# Minibinder against the GrpE protein homolog of Zoopagomycota

A phenylalanine in a loop is the most distinctive feature of this site: a large, greasy ring for a binder to cover. The target is the GrpE protein homolog from Zoopagomycota, and the sequence shown may be only one domain of it. GrpE proteins help Hsp70 chaperones exchange nucleotide. Near the phenylalanine lie loop and strand residues, both greasy and polar. Another part of the site, on a helix, is rich in arginine and lysine.

Target sequence: MRAARVLAPATRAYSSEGANEAKDSAKTETPEKSEKDLLAEKDKQIAELKDQYLRALADTENVRQQMRRQVEETSQFAIRKFAKDLLDTVDVLGMALQSVPKAKLEAEDACPTLKSLHVGVSMTEAELLKALKRHGVEPFDALNQPFDPNMHQAMFQAPVPGKEPGTVFQVEKRGFTIKERVLRPAQVGVVKSN

Starting design, a 93-residue minibinder: MSRRRYRVEISISAPMTERQARELVDAIERDGGARVTSVRRAGDDDDDDARYVIVAEQDDDTDRPAEVAEAWLAERFGGQRFSLYAQKKEIAD

Computed backbone of the complex, before any changes:
Amino acid sequence: MRAARVLAPATRAYSSEGANEAKDSAKTETPEKSEKDLLAEKDKQIAELKDQYLRALADTENVRQQMRRQVEETSQFAIRKFAKDLLDTVDVLGMALQSVPKAKLEAEDACPTLKSLHVGVSMTEAELLKALKRHGVEPFDALNQPFDPNMHQAMFQAPVPGKEPGTVFQVEKRGFTIKERVLRPAQVGVVKSN
Amino acid sequence: MSRRRYRVEISISAPMTERQARELVDAIERDGGARVTSVRRAGDDDDDDARYVIVAEQDDDTDRPAEVAEAWLAERFGGQRFSLYAQKKEIAD
């Protein structure tokens, strides 16, 4: 047992009054009513510990709520930025589809390989848009709408006969929303104001 | 004797900070002959592309506020992409 670092679990109860023993007997002794005074002191200690415990529970809950909010904000930011980056791919797919004139696709002697490739690219765009939609990312229509600086970015202006100034007459890049917030504005041409 | 007043709304997309937006407002008021009544950022605060809407009032039927803004942007962002669209409306008192 010697030179040993033996840890023994010890529980014990003792009823002796005035037994000021080493572990926790820093308190000053009181007269003949030391048992009642010790009980009152222990009751005060219990109340203090209970108060500390309740405060610690409240602090823990506050930290949990703060962390939950921080995780949600981080997740929302990551999803928006990633989805915004994917919109460039959507744009390129659209450009690829537009690079083939409809006449070449609809001609009687149209190349079957070209038609099949065009269908495949079209389906790829559609599947990408569906995936974006599952996460709340949707395009919006800007053509022929009044210019709205919240939704549209004016890339150029031109006079357009027969259209009211401030109307979007051309869409260069589609705008997208994520859960009804603008993810990317539509890049548009606007009828010149005079 | 002129009672004609104009409201101009200048919509800007440029990689400018909020401080630069205030500097632009100062340039419009100093050189554009207009009083800026509001400035707001359009879109989300965490977007990389800043879009600003500047509203100003002027007594003259000129495009000077928009011309000042365009020159200011070209001087500072000419090597980058920026855009500007202005609408001017006569206002009644």

In the starting design, binder residues Ser11 and Tyr85 sit against the target's Phe147, Arg51 bonds to the loop at Pro149 and Asn150, and Asp44, Asp46 and Asp48 face the basic residues Arg80, Lys81 and Arg181.

Nothing here is measured in a laboratory: the structures are computed, and each outcome is called from how well a structure prediction model rates the interface. Each candidate carries two mutations to the working design, which changes only when a candidate ranks higher. It is worth guessing each result before reading on.

## 1. Valine 53 to isoleucine, glutamine 87 to histidine

On binder strand 3, Val53 rests against the target's Pro149. On strand 4, Gln87 only grazes the target's Gly166 and Ser193. With both mutations, the candidate ranks level with the working design, which stays as it is. Ile53 still covers Pro149, and His87 still just brushes Ser193. Elsewhere, binder Asp49 gains a salt bridge with target Lys84, while binder Ser13 loses its hydrogen bond to Gln153. Isoleucine is only slightly larger than valine and equally greasy, which probably explains the small effect at that position.

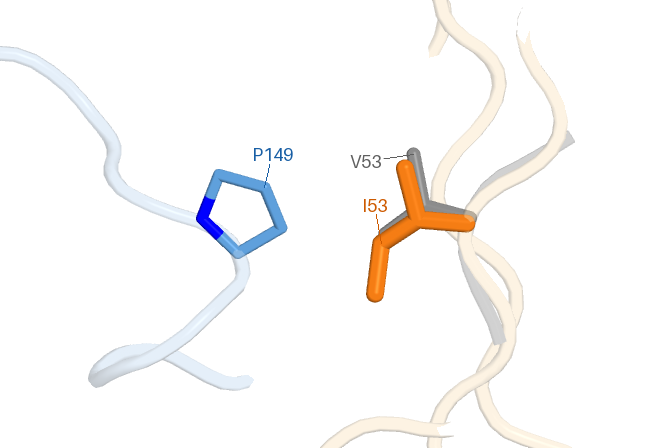
Close-up of valine 53 to isoleucine, with the old side chain in gray, the new one in orange and the target's Pro149 in blue. Throughout, dashed lines are the polar contacts of just the one model drawn; a bond that most other predictions lack is treated as absent in the text.

## 2. Arginine 51 to lysine, alanine 86 to serine

Binder Arg51, on strand 3, hydrogen-bonds to the backbone of the target's Pro149 and Asn150 and lies against Pro185. Ala86, on strand 4, has only a slight contact with Ser193. This candidate ranks far lower, and the working design is kept. The model no longer places the binder with confidence, so there are no new contacts to read. Lysine keeps the positive charge but has fewer groups for hydrogen bonding, a likely handicap here, although serine 86 may share the blame.

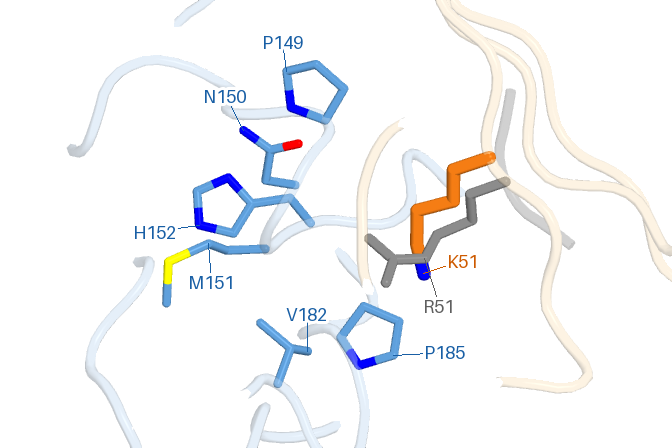
Close-up of arginine 51 to lysine, with the target's Pro149, Asn150 and Pro185 among the residues drawn.

## 3. Aspartate 44 to lysine, tyrosine 85 to threonine

Asp44 sits in a binder loop and forms salt bridges with the target's Arg80 and Arg181. Tyr85, on strand 4, lies against Phe147, Ala154, Gln157 and Val190, and hydrogen-bonds to Ser193 and to the backbone of Gly166 and Val191. Changing both sends the candidate far lower, and neither mutation is carried forward. The predicted pose is too uncertain to interpret. Lysine probably repels the two arginines that aspartate attracts, and threonine is too small to replace the ring; which matters more is unclear.

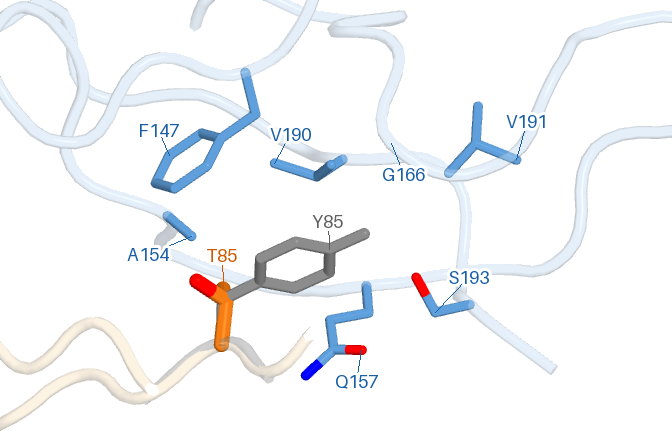
Close-up of tyrosine 85 to threonine, the variant laid onto the earlier design's pose, with the target's Phe147, Gln157 and Val190 among the residues drawn.

## 4. Arginine 40 to leucine, aspartate 44 to tyrosine

Arg40, on binder strand 2, hydrogen-bonds to the target's Asn150, while Asp44 holds its salt bridges with Arg80 and Arg181. The candidate ranks lower, so the working design stands. Leu40 finds no lasting contact with the target. Tyr44 lies against Arg80 but forms no salt bridge, although binder Asp46 gains one with Lys81. A plausible reason is that both mutations trade a charged or bonding side chain for one that cannot do the same work.

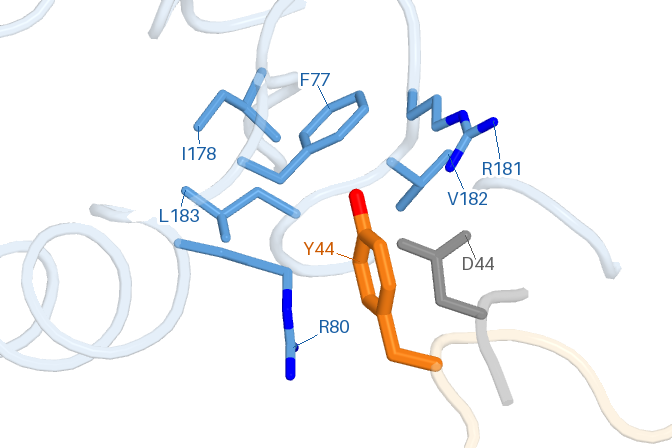
Close-up of aspartate 44 to tyrosine, with the target's Phe77, Arg80 and Arg181 among the residues drawn.

## 5. Serine 11 to alanine, alanine 50 to glycine

Ser11, on binder strand 1, sits against the target's Phe147. Ala50, in a loop, has no steady contact with the target. Together the mutations make a candidate that ranks higher, and both enter the working design. Ala11 still rests on Phe147, and Gly50 still touches nothing consistently. Losing a polar hydroxyl beside a greasy ring may help, but the share owed to glycine 50 is unknown.

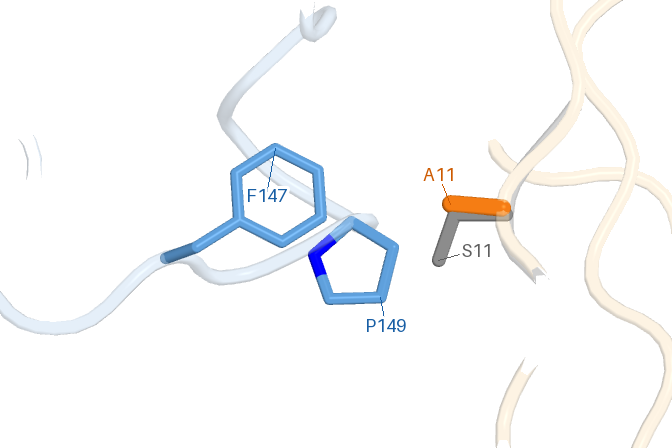
Close-up of serine 11 to alanine, with the target's Phe147 and Pro149 drawn.

## 6. Glutamate 9 to asparagine, serine 83 to histidine

Glu9, on binder strand 1, makes only a glancing contact with the target's Pro149. Ser83, on strand 4, hydrogen-bonds to the backbone of Ala154. The candidate and the working design rank about equally, so neither mutation is kept. Asn9 has no steady contact, while His83 now bonds to the backbone of Met155 and also lies against that residue. One polar contact seems to stand in for another.

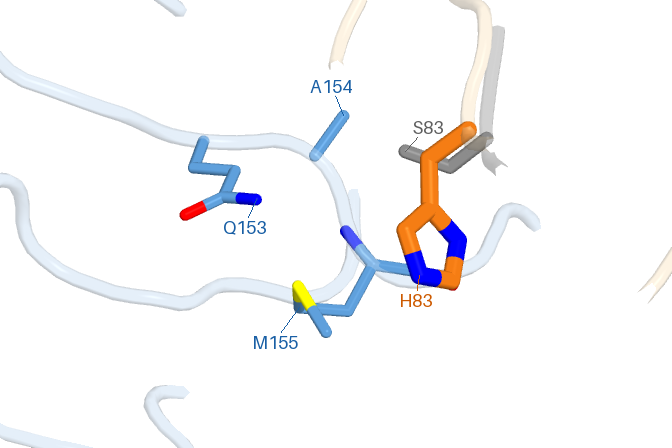
Close-up of serine 83 to histidine, with the target's Gln153, Ala154 and Met155 drawn.

## 7. Glutamate 9 to glutamine, arginine 81 to phenylalanine

Glu9 still only skims Pro149. Arg81, in a binder loop, has no steady target contact in the current working design. This candidate ranks higher, and both mutations are carried forward. Gln9 now rests on Pro149, Phe81 covers the target's Met155, and binder Asp47 gains a salt bridge with Lys84. A greasy ring is a natural partner for methionine, though the gain belongs to the pair.

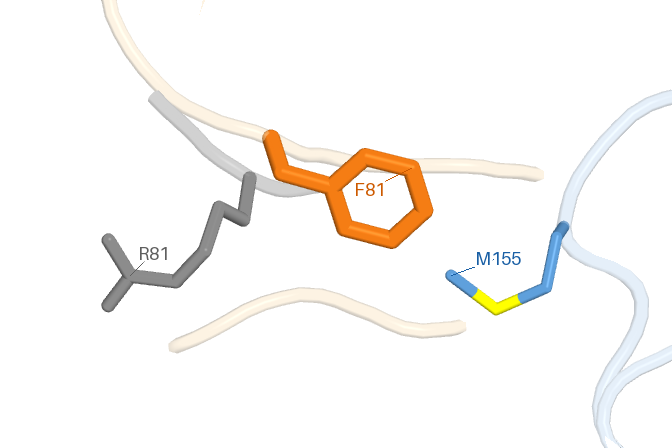
Close-up of arginine 81 to phenylalanine, with the target's Met155 drawn.

## 8. Arginine 51 to threonine, serine 83 to histidine

In the working design, Arg51 hydrogen-bonds to the backbone of Pro149 and lies against the target's Gln153 and Pro185. Ser83 keeps its bond to the backbone of Ala154. The result is a candidate that ranks far lower, and the working design does not change. No trustworthy pose remains. Histidine 83 is tolerated in candidate 6, on an earlier background, so suspicion falls on threonine, which is much shorter than arginine and uncharged.

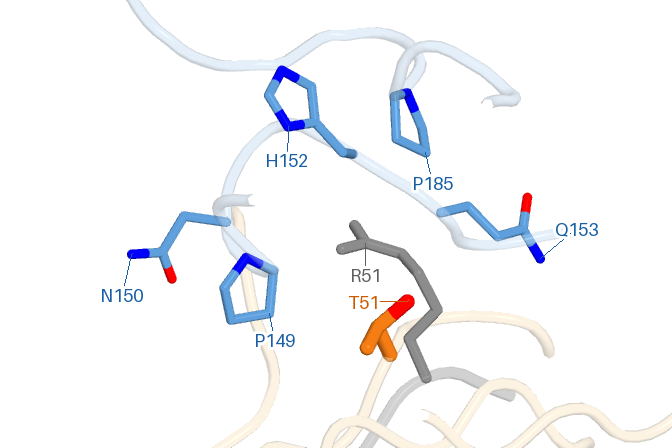
Close-up of arginine 51 to threonine, with the target's Pro149, Gln153 and Pro185 among the residues drawn.

## 9. Alanine 11 to valine, aspartate 44 to alanine

Ala11 rests on the target's Phe147. Asp44 lies against Arg80 and makes salt bridges with Arg80 and Arg181. The candidate ranks far lower and is set aside. Its binding pose cannot be read with confidence. Alanine 44 has no charge to offer two arginines, a likely cost, but valine's extra bulk at position 11 could also contribute.

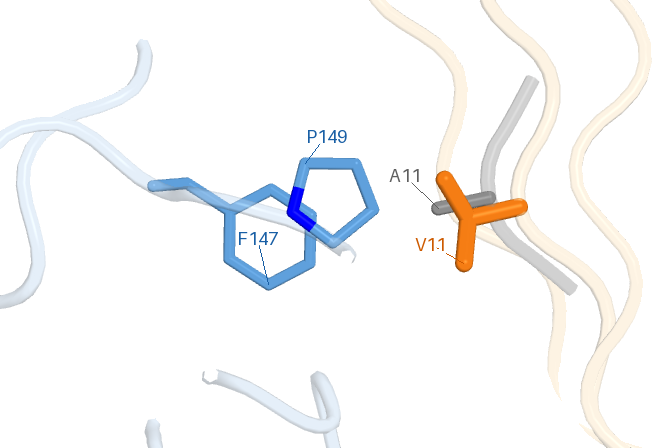
Close-up of alanine 11 to valine, with the target's Phe147 and Pro149 drawn.

## 10. Glutamine 9 to lysine, tyrosine 85 to isoleucine

Gln9 sits against Pro149. Tyr85 covers Phe147, Gln157, Gly166 and Val190, and bonds to the backbone of Gly166 and Val191. Once both are replaced, the candidate ranks far lower, and the working design remains. The model offers no reliable arrangement of the complex. Isoleucine is greasy but has neither an aromatic ring nor a hydroxyl, so grease alone is probably not enough at position 85; the effect of lysine 9 is not separated.

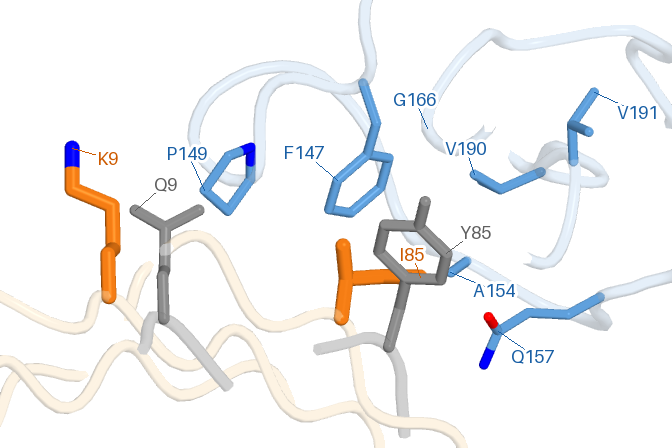
Close-up of tyrosine 85 to isoleucine and glutamine 9 to lysine, with the target's Phe147, Pro149 and Val190 among the residues drawn.

## 11. Glutamine 9 to tryptophan, aspartate 44 to methionine

Again Gln9 starts against Pro149, and Asp44 starts in its salt bridges with Arg80 and Arg181. The candidate ranks far lower; nothing is carried forward. Trp9 loses steady contact with the target. Met44 still touches both arginines, but without salt bridges. Binder Asp46 also leaves Phe77, and Tyr85 loses its bond to the backbone of Val191. Touching the arginines without a negative charge appears to be a poor substitute, though tryptophan 9 may do harm too.

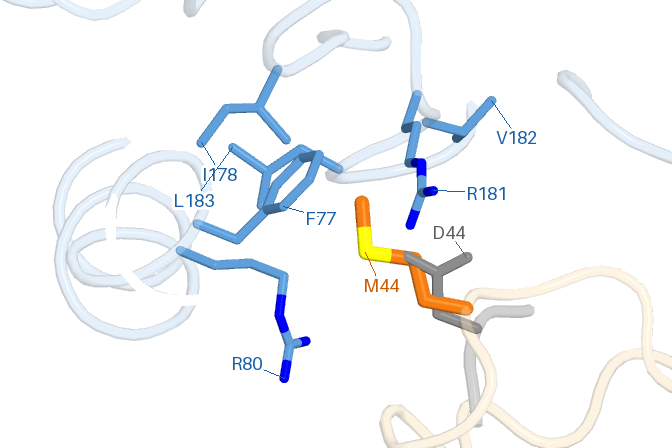
Close-up of aspartate 44 to methionine, with the target's Phe77, Arg80 and Arg181 among the residues drawn.

## 12. Serine 13 to asparagine, alanine 42 to leucine

Ser13, on binder strand 1, lies against the target's Gln153 and hydrogen-bonds to it. Ala42, on strand 2, scarcely meets Pro149 and Asn150. The candidate ranks about the same, and the working design is retained. Asn13 keeps both contacts with Gln153 and adds a hydrogen bond to the backbone of Ala154, while Leu42 now rests on Pro149. The contacts do not explain why these additions bring no gain.

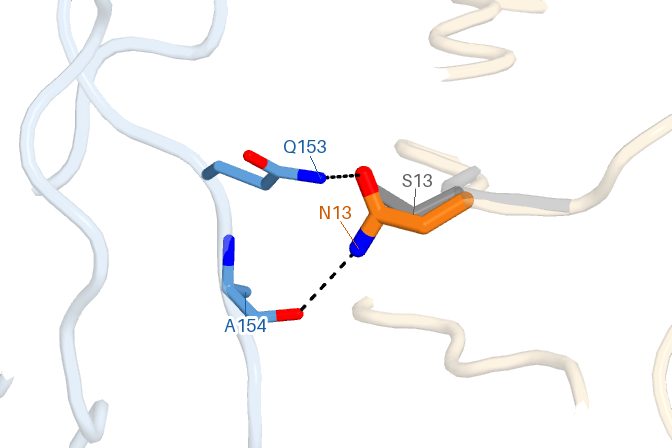
Close-up of serine 13 to asparagine, with the target's Gln153 and Ala154 drawn.

## 13. Arginine 40 to lysine, tyrosine 85 to lysine

Arg40 bonds to Asn150, and Tyr85 holds its broad contact with Phe147, Gln157, Gly166 and Val190 as well as its backbone bonds. This pair ranks far lower, leaving the working design unchanged. The complex is not predicted confidently enough to describe. A charged, flexible lysine is a poor match for the greasy surroundings of position 85, which probably matters, but lysine 40 is not tested separately.

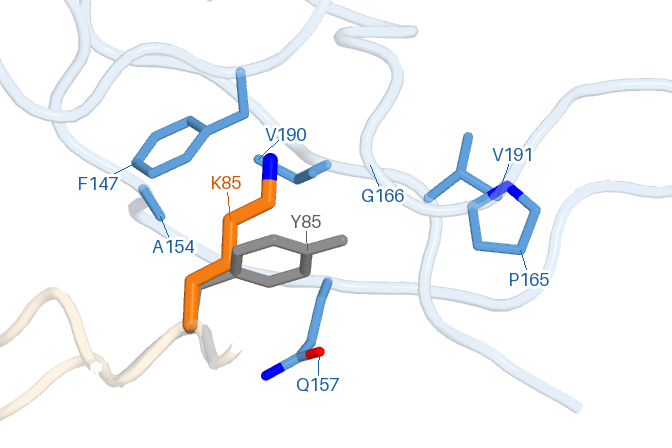
Close-up of tyrosine 85 to lysine, the variant laid onto the earlier design's pose, with the target's Phe147, Gln157 and Val190 among the residues drawn.

## 14. Alanine 42 to methionine, arginine 51 to tyrosine

Ala42 has only marginal contact with Pro149 and Asn150, while Arg51 bonds to the backbone of Pro149 and lies against Gln153 and Pro185. The candidate ranks far lower, so both mutations are dropped. Met42 rests on Asn150. Tyr51 bonds to the backbone of Pro149 and His152 and keeps Gln153, but gives up Pro185. Binder Ser83 gains Met155, while Asp44 loses its salt bridge with Arg181, Asp46 loses Phe77 and Tyr85 loses Gly166. Tyrosine can hydrogen-bond but lacks arginine's charge, which may be part of the cost.

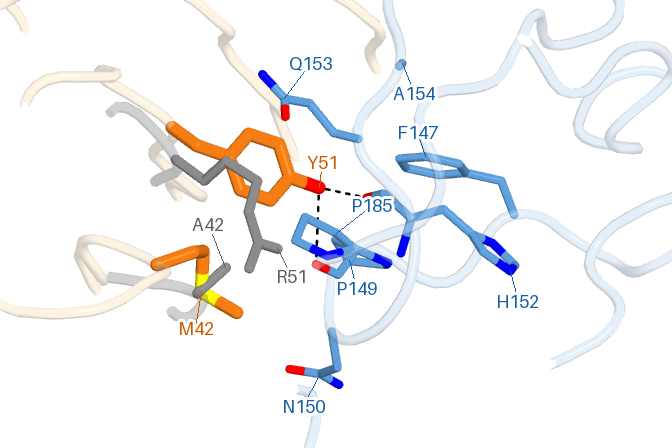
Close-up of arginine 51 to tyrosine and alanine 42 to methionine, with the target's Pro149, Asn150 and Pro185 among the residues drawn.

## 15. Isoleucine 10 to methionine, alanine 42 to leucine

Ile10, on binder strand 1, has no steady contact with the target, and Ala42 has only its faint one with Pro149 and Asn150. The candidate ranks higher, and both mutations join the working design. Leu42 settles against Pro149; Met10 still makes no lasting contact. Greasy leucine suits proline, but the same leucine brings no gain beside asparagine 13, so methionine's share remains open.

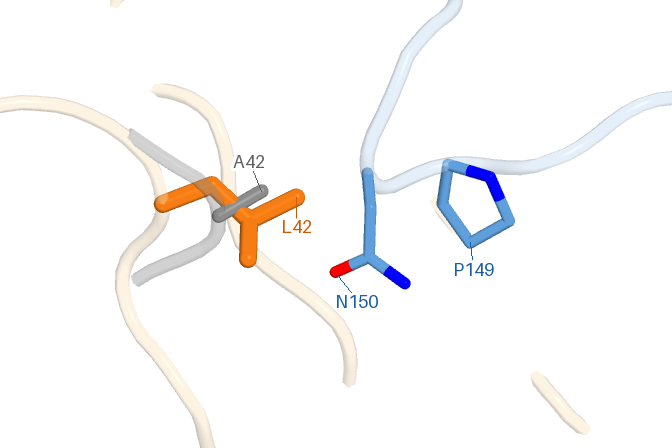
Close-up of alanine 42 to leucine, with the target's Pro149 and Asn150 drawn.

## 16. Aspartate 48 to glutamate, phenylalanine 82 to isoleucine

Both residues sit in binder loops, and neither has a steady target contact in the working design. The candidate ranks about level, and neither mutation is adopted. Glu48 and Ile82 also stay clear of the target. Nearby, Asp46 exchanges its contact with Phe77 for a salt bridge with Lys81, and Asp44 no longer lies against Arg80 or bridges to Arg181. Both replacements are mild, one keeping the charge and the other the greasy character, which fits the small effect.

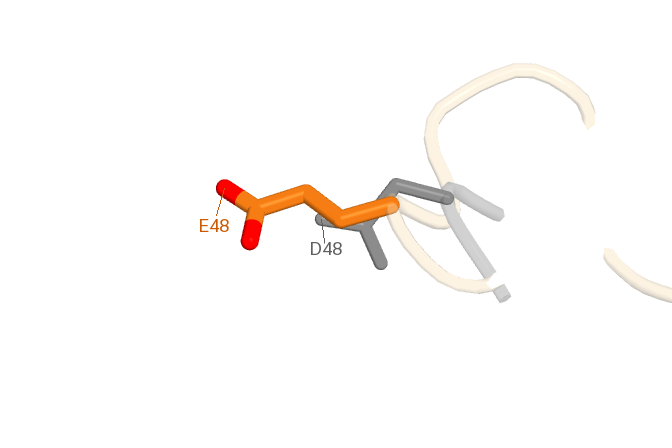
Close-up of aspartate 48 to glutamate, with no target residue close enough to be drawn.

## 17. Aspartate 49 to tyrosine, alanine 86 to leucine

Asp49, in a binder loop, lightly touches the target's Gln153 and Pro185, and Ala86 does the same with Ser193. The candidate ranks lower and the working design holds. Tyr49 keeps only the light touch on Gln153, and Leu86 that on Ser193. Asp44 and Asp46 gain salt bridges with Lys84 and Lys81, but Asp44 loses its contact with Arg80 and its bridge to Arg181, and Leu42 comes away from Pro149. That last, greasy contact may be the costly loss, since candidate 16 loses the same Asp44 contacts and stays level.

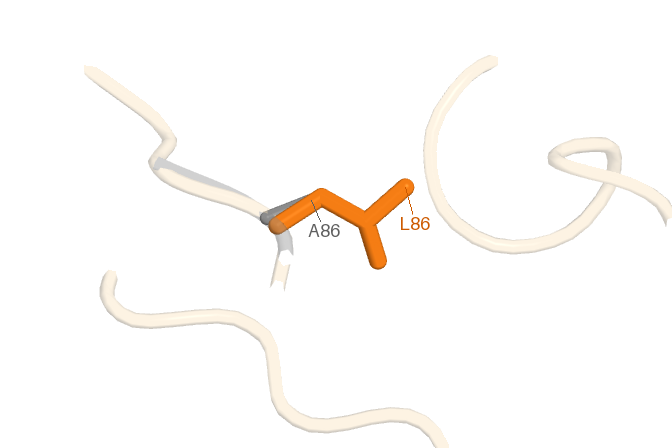
Close-up of alanine 86 to leucine, with no target residue close enough to be drawn.

## 18. Arginine 40 to tyrosine, aspartate 46 to threonine

Arg40 hydrogen-bonds to Asn150, and Asp46, in a binder loop, lies against the target's Phe77. The candidate ranks far lower, and the working design is kept. The predicted pose is not dependable. Threonine removes a negative charge close to the basic helix, a plausible cost, but the loss of arginine 40 could weigh as much.

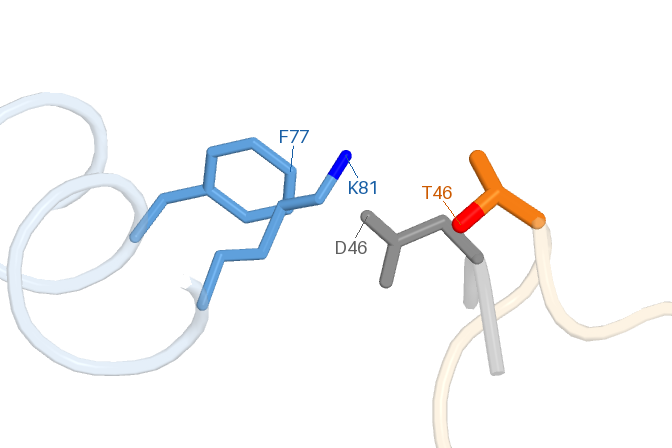
Close-up of aspartate 46 to threonine, the variant laid onto the earlier design's pose, with the target's Phe77 and Lys81 drawn.

## The final design

The overall best is the candidate from trial 15. It carries six mutations: glutamate 9 to glutamine, isoleucine 10 to methionine, serine 11 to alanine, alanine 42 to leucine, alanine 50 to glycine and arginine 81 to phenylalanine. It ranks far higher than the starting design, and its interface is predicted with confidence.

Final design: MSRRRYRVQMAISAPMTERQARELVDAIERDGGARVTSVRRLGDDDDDDGRYVIVAEQDDDTDRPAEVAEAWLAERFGGQFFSLYAQKKEIAD

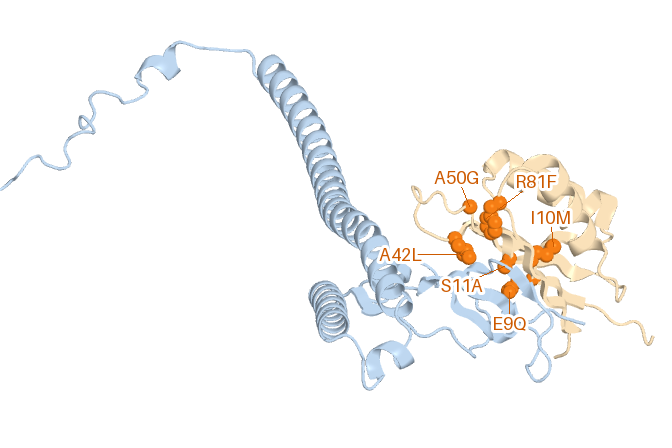
The whole final complex, with the target in pale blue, the binder in pale orange and the side chains that differ from the start as orange spheres.

## What this target wants from a binder

The predictions favor tyrosine at position 85, where it covers Phe147, Ala154, Gln157 and Val190 and bonds to the backbone of Gly166 and Val191. Threonine, isoleucine and lysine all appear in candidates that rank far lower. Arginine at position 51 is favored just as consistently over lysine, threonine and tyrosine. Every one of these candidates has a second mutation, so the pattern is strong but not proof.

Facing Arg80 and Arg181, position 44 calls for a negative side chain: lysine, tyrosine, alanine and methionine all come with lower ranks. Asp46 and Asp47 add negative charge near the basic helix, although only Asp46 is tested, and only alongside a change at position 40. Arginine 40, bonded to Asn150, is also best left alone, with the same doubt about its partners.

Around Phe147, Pro149 and Met155, the predictions favor modest greasy contacts: alanine 11, leucine 42 and phenylalanine 81, with valine or isoleucine at 53. Glutamine 9 also rests on Pro149, and its lysine and tryptophan replacements occur only in candidates that rank far lower. Position 83 accepts serine or histidine, and position 13 accepts serine or asparagine. What to avoid is positive or uncharged side chains facing the arginines, and any replacement for Tyr85 that gives up its ring.